# A nanobody against the NrdR ATP-cone domain

The target is the ATP-cone domain of the transcriptional repressor NrdR from Koribacter versatilis: YMVVKKDGRRERFDRQKVLNGLMRACEKRPVSIGKLEAIVNEAETFVIDSPERERRTSEIGQLIMEHLKKYDKVAYVRFASVYLDFKDVRE

The starting binder is a nanobody: QVQLQESGGGLVQAGGSLRLSCAASGRNFSNYIIGWYRQAPGKERELVATILNPEFIVYADSVRGRFTIARDNAKNTVYLQMNSLNPEDTAVYYCNALIFDAVSGRFYEYWGQGTQVTVSS

The site is mostly helical. Binder I33 in CDR1 and T50, L52, F56 and V58 in CDR2 cover a surface that includes target V77, A80 and S81. In CDR3, F100 and F107 meet target V82, and F107 also leans on target R78. From the framework, L47 touches target V74 and D61 forms a salt bridge with target K73.

All structures and binding outcomes here are computed predictions, with nothing measured in an assay. Numbering is sequential along each chain rather than by an antibody scheme. Substitutions are always in the binder, and each variant is built on and compared with the working design, the best one so far.

## CDR3 and target R78

In the predictions, L98D/F107W appears to boost binding. L98 only grazes target R78, whereas D98 forms a salt bridge with it. W107 keeps the phenylalanine's contacts with target R78 and V82, adds a hydrogen bond to the backbone of target R24, and meets target E27 through packing and a backbone hydrogen bond. Either substitution could explain the gain, and both enter the working design.

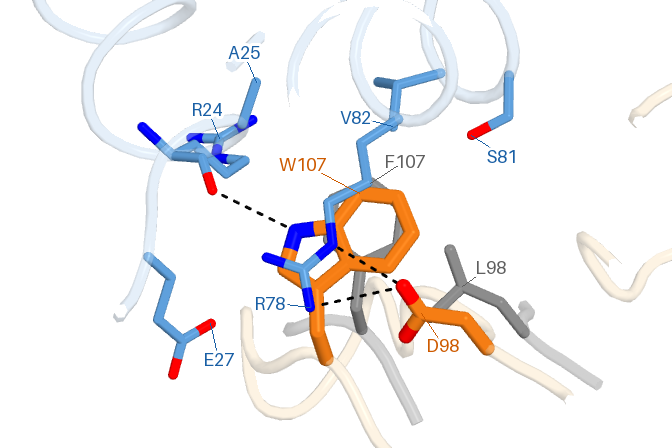
L98D and F107W near target R24, E27, R78 and V82, with old side chains in gray, new ones in orange and target residues in blue. The close-ups each come from a single predicted structure, whose polar contacts are dashed; the discussion ignores those that don't recur across predictions.

For the E109Q variant, the predicted strength of binding grows. The contacts do not explain this, since glutamine gives up a salt bridge to target R78 and hardly reaches that residue. With binder D98 already paired there, a second acid may be redundant. E109Q is carried forward.

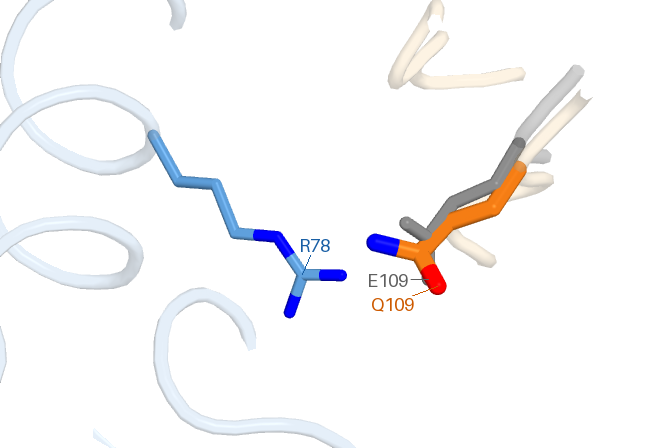
E109Q beside target R78.

## The core over the target helices

The predicted binding outlook for F56M/V58Y/W107E is strongly negative. The nanobody adopts a different pose: M56 and Y58 land on another patch, including the target's L19, M23, I33 and E37, while E107 makes only glancing contacts. Changing both the CDR2 and CDR3 footholds may leave too little to hold the original site.

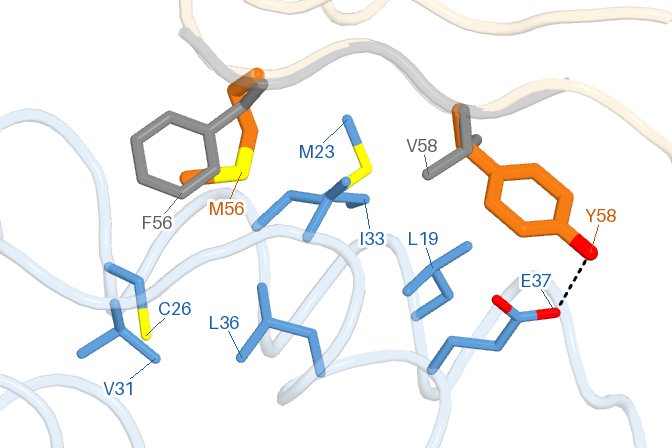
F56M and V58Y near target L19, M23, I33 and E37, with the old binder laid onto the new pose.

Bearing I33H/T50S/F100V, the binder is expected to bind much less strongly. The prediction cannot place it reliably, so the new contacts are unknown. Binder I33 and T50 both cover target V77, and F100 covers target R24 and V82. Making these side chains smaller or more polar together plausibly strips away too much packing.

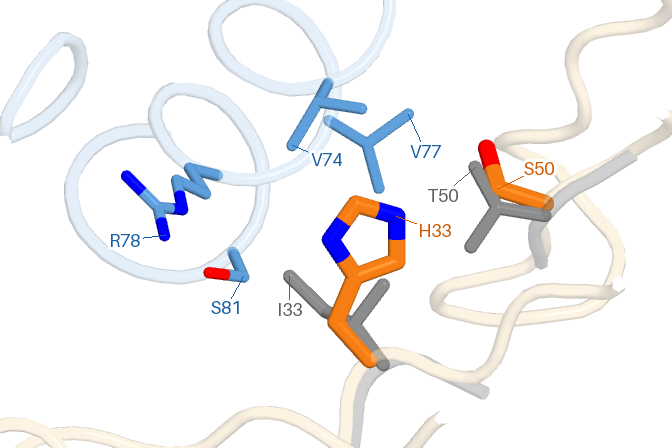
I33H and T50S near target V74, V77, R78 and S81, with the variant laid onto the earlier design's pose.

## The edges of the interface

A102R/Q109E appears to impair predicted binding. A102 just brushes target E91, and R102 finds no lasting partner. E109 regains its salt bridge to target R78, but this reverses an earlier gain, which makes it a plausible source of the loss.

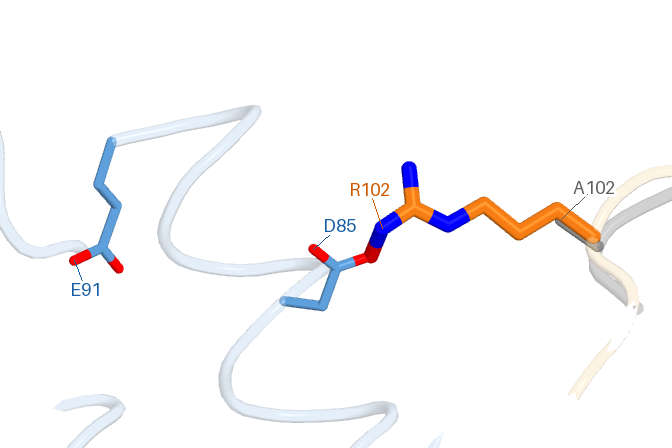
A102R near target D85 and E91.

As modelled, V58A/A102R/R106H appears to strengthen binding. A58 keeps contact with target K73 but lets go of Y76 and V77, and R102 only skims target V82. H106 replaces a salt bridge to target E27 with a hydrogen bond and packing. That may be a snugger fit, though no substitution can be credited alone. All three join the working design.

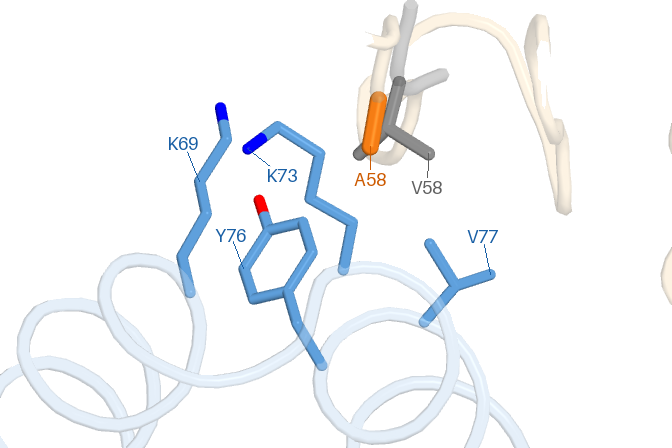
V58A near target K69, K73, Y76 and V77.

For the N31L variant, the predicted strength of binding holds about steady. Neither side chain at this CDR1 position keeps a contact with the target, so the added hydrophobic surface presumably has nothing to bury against. The working design keeps N31.

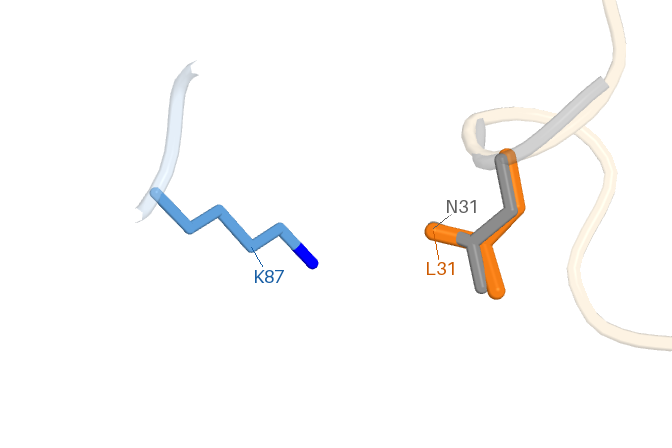
N31L with target K87.

## Packing from V77 to V82

For Y59Q/W107Y, the modelled outlook is sharply negative. Position 59 in CDR2 only grazes target K73 with either residue. Y107 hydrogen-bonds to target S81 and the backbone of R78, but loses the tryptophan's hold on target E27 and the backbone of R24. That exchange is the likelier cause, although Y59Q may contribute.

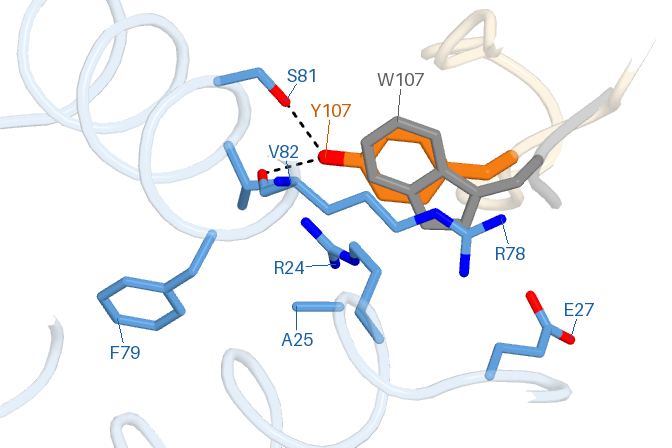
W107Y among target R24, E27, R78, S81 and V82.

With I33L/I51Q, the binder is predicted to bind less strongly. L33 still lies against target V77 and R78 but loses S81, and Q51 loses a faint contact with target V77. Isoleucine's branching may fit position 33 better, or the polar Q51 may unsettle CDR2.

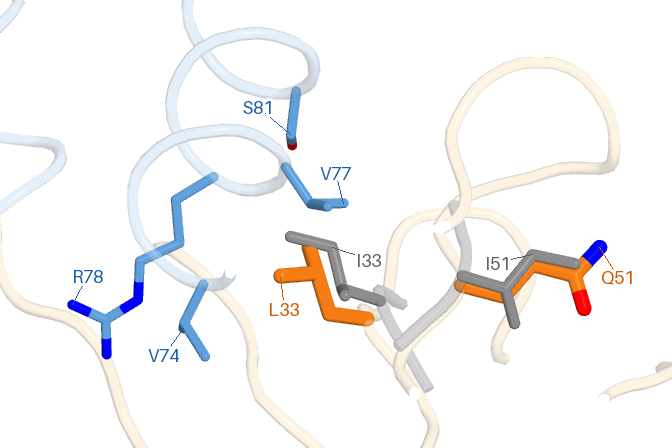
I33L and I51Q near target V74, V77, R78 and S81.

F56I/I99R/F100L appears to have little effect on predicted binding, and is not kept. I56 trades target M65 for Y76 and V77 while retaining A80 and L84. L100 keeps target R24 but loses V82, and position 99 stays clear of the target. Both aromatic positions remain hydrophobic, which may be enough.

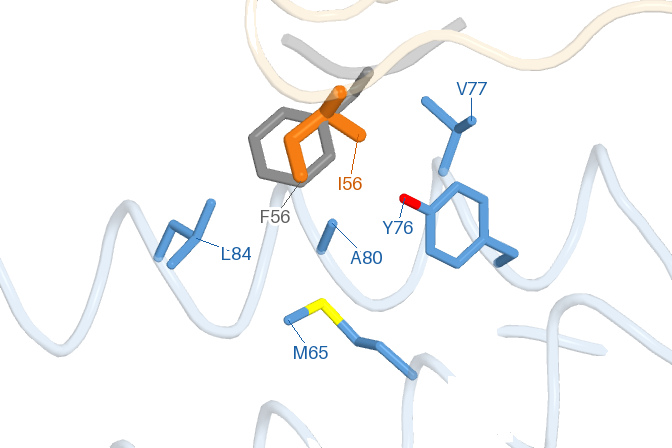
F56I among target M65, Y76, V77, A80 and L84.

By the model's account, I34M/V103P/Q109E appears to be neutral, and the working design stays as it is. Positions 34 and 103 have no stable target contact before or after. E109 again bridges to target R78 with no net gain, so any cost of that glutamate seems to depend on the other residues present.

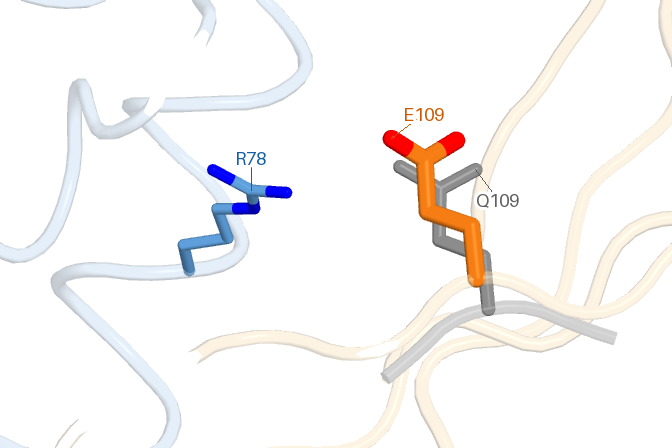
Q109E beside target R78.

## The pockets around A80 and V82

For F56I alone, the computed strength of binding persists. Isoleucine keeps target A80 and exchanges M65 and L84 for Y76, V77 and F86. This broad, largely nonpolar patch seems to offer several comparable fits. F56 remains in the working design.

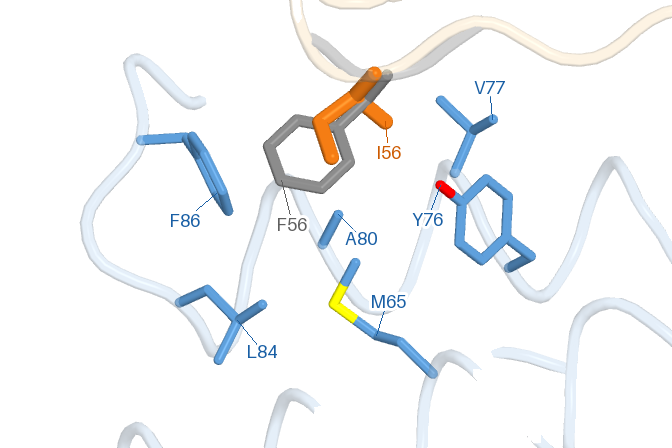
F56I among target M65, Y76, V77, A80, L84 and F86.

The predicted outlook for F100V is negative. Valine loses the ring's packing against target R24 and V82. The loop instead makes a backbone hydrogen bond to target V89, with binder I99 and D101 also touching that residue, and D101 ends up near the like-charged target D88. Valine is probably too short to fill the original spot, and charge repulsion may add to the cost.

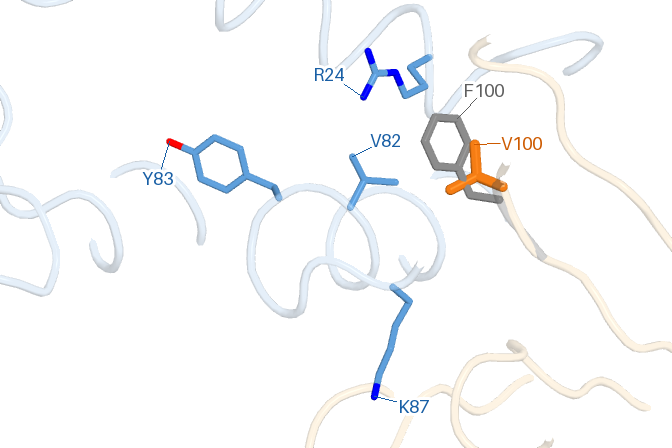
F100V near target R24, V82, Y83 and K87.

Carrying I33Y/F100Y, the binder is expected to bind far less strongly. Y33 hydrogen-bonds to target S81 and the backbone of V77 but stops packing against R78. Y100 shifts from target R24 to Y83 while keeping V82, and binder F56 loses target L84. The larger, more polar side chains may disturb a close fit that new hydrogen bonds cannot repay.

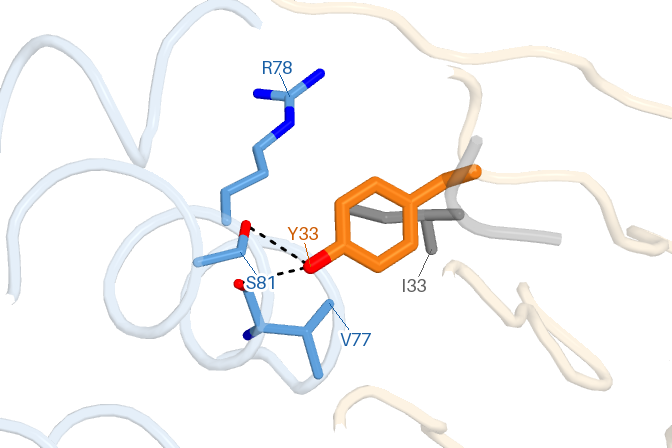
I33Y near target V77, R78 and S81.

I99R appears to leave predicted binding essentially unchanged, and is not adopted. Although it sits between two binder residues that touch the target, position 99 makes no lasting contact as isoleucine or arginine, which probably explains its tolerance of a charge.

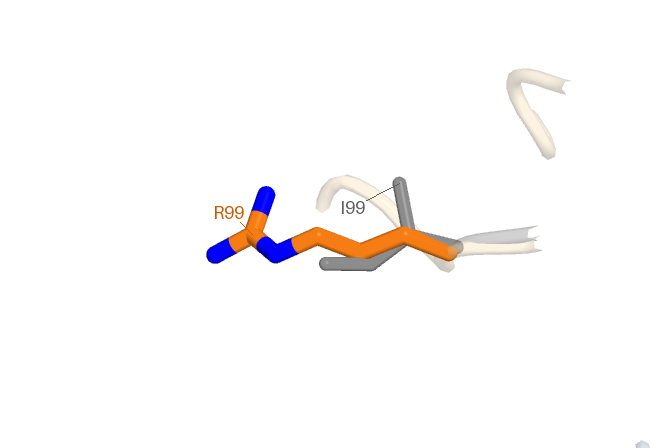
I99R, with no target residue close enough to be drawn.

## CDR2 and its neighbors on the helical face

In the calculation, L52W/E55F/F56V appears to be neutral, so none is kept. W52 retains target S81 but loses A80, which V56 covers along with V77. Position 55 swaps a light touch on target Y76 for one on F86. This stretch of CDR2 seems able to redistribute its hydrophobic bulk.

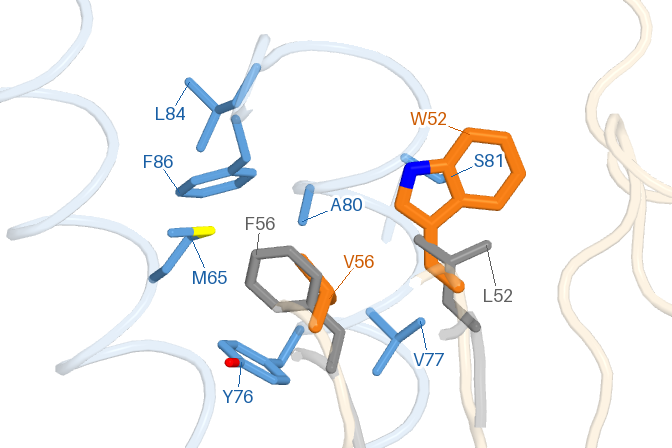
L52W and F56V near target V77, A80, S81 and F86.

For the F56L variant, modelled binding stays at about the same strength. Leucine keeps target A80 and gives up M65 and L84, suggesting that nonpolar cover over A80 matters more than the ring's reach. The working design is unchanged.

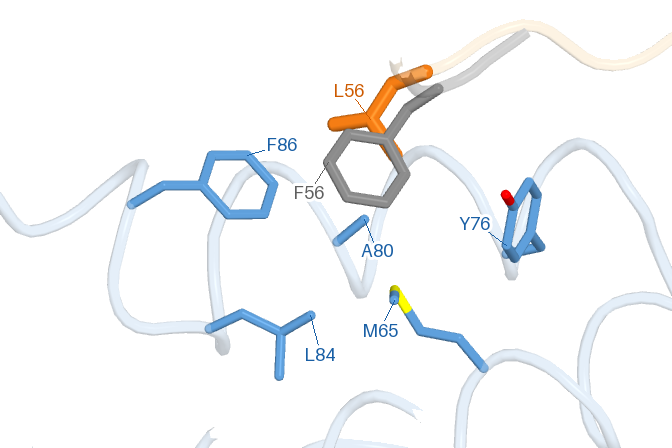
F56L near target M65, Y76, A80 and L84.

The computed outlook for I33Q/F56Y/W107A is strongly negative. Q33 hydrogen-bonds to the target backbone at V74 and R78 but packs only against V77, and Y56 loses target L84. A107 makes backbone hydrogen bonds to target E27 and K28, yet all the tryptophan's packing is gone. That gap is a likely cause, though the other substitutions may share the blame.

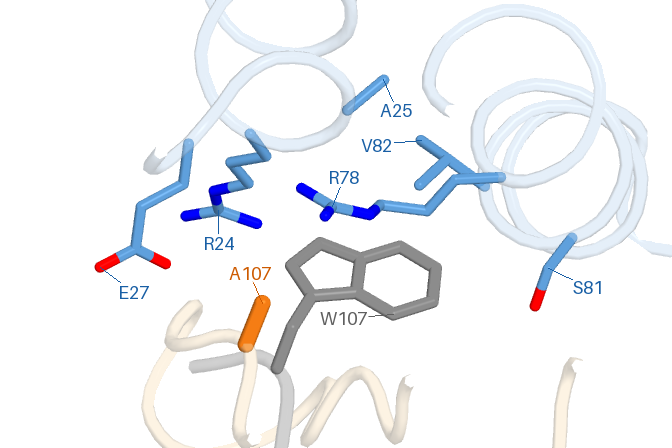
W107A among target R24, E27, R78 and V82.

Bearing F56D, the binder is predicted to bind less strongly. Aspartate forms a salt bridge with target R90 but abandons M65, A80 and L84. Since isoleucine and leucine are tolerated here, the trouble is probably the loss of hydrophobic cover rather than of the ring itself.

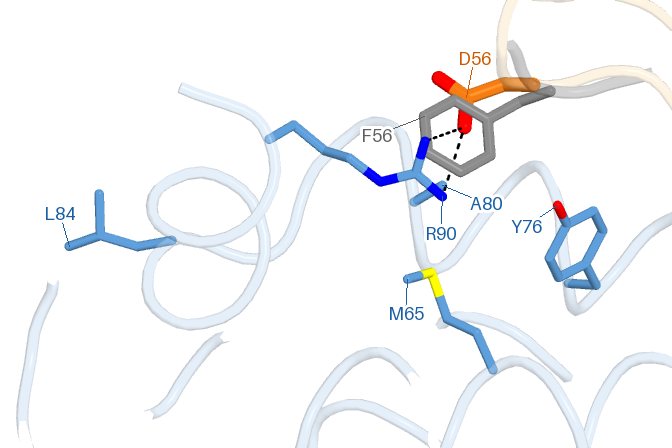
F56D near target M65, A80, L84 and R90.

## The assembled interface

The best design carries V58A/L98D/A102R/R106H/F107W/E109Q. Its predicted binding is far better than the starting nanobody's, with moderate confidence in the modelled interface.

Its sequence is: QVQLQESGGGLVQAGGSLRLSCAASGRNFSNYIIGWYRQAPGKERELVATILNPEFIAYADSVRGRFTIARDNAKNTVYLQMNSLNPEDTAVYYCNADIFDRVSGHWYQYWGQGTQVTVSS

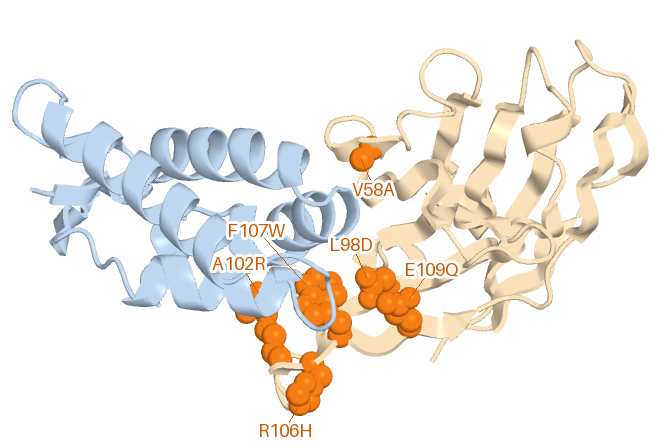
The whole final complex, with the target in pale blue, the binder in pale orange and side chains that differ from the start as orange spheres.

## What this target wants

The predictions favor hydrophobic cover over target V77, A80, S81 and V82, with polar partners alongside. They favor isoleucine at binder position 33 and tryptophan at 107, where it spans target R24, E27, R78 and V82. Every variant replacing I33 or W107 fares worse, though each also carries other changes. Position 56 needs a nonpolar side chain, with phenylalanine, isoleucine and leucine about equal. Position 100 suits phenylalanine and seems to tolerate leucine.

Around this core, the favored design pairs binder D98 with target R78, H106 with target E27 and D61 with target K73, and keeps L47, T50 and L52 against the helical face. Alanine suffices at 58, and glutamine does at least as well as glutamate at 109. Positions 31 and 99 accept the changes tried.

The predictions argue against aspartate at 56, valine at 100 and, more tentatively, polar or bulky residues at 33 and smaller ones at 107. Above all, they disfavor giving up core packing for an extra hydrogen bond or salt bridge.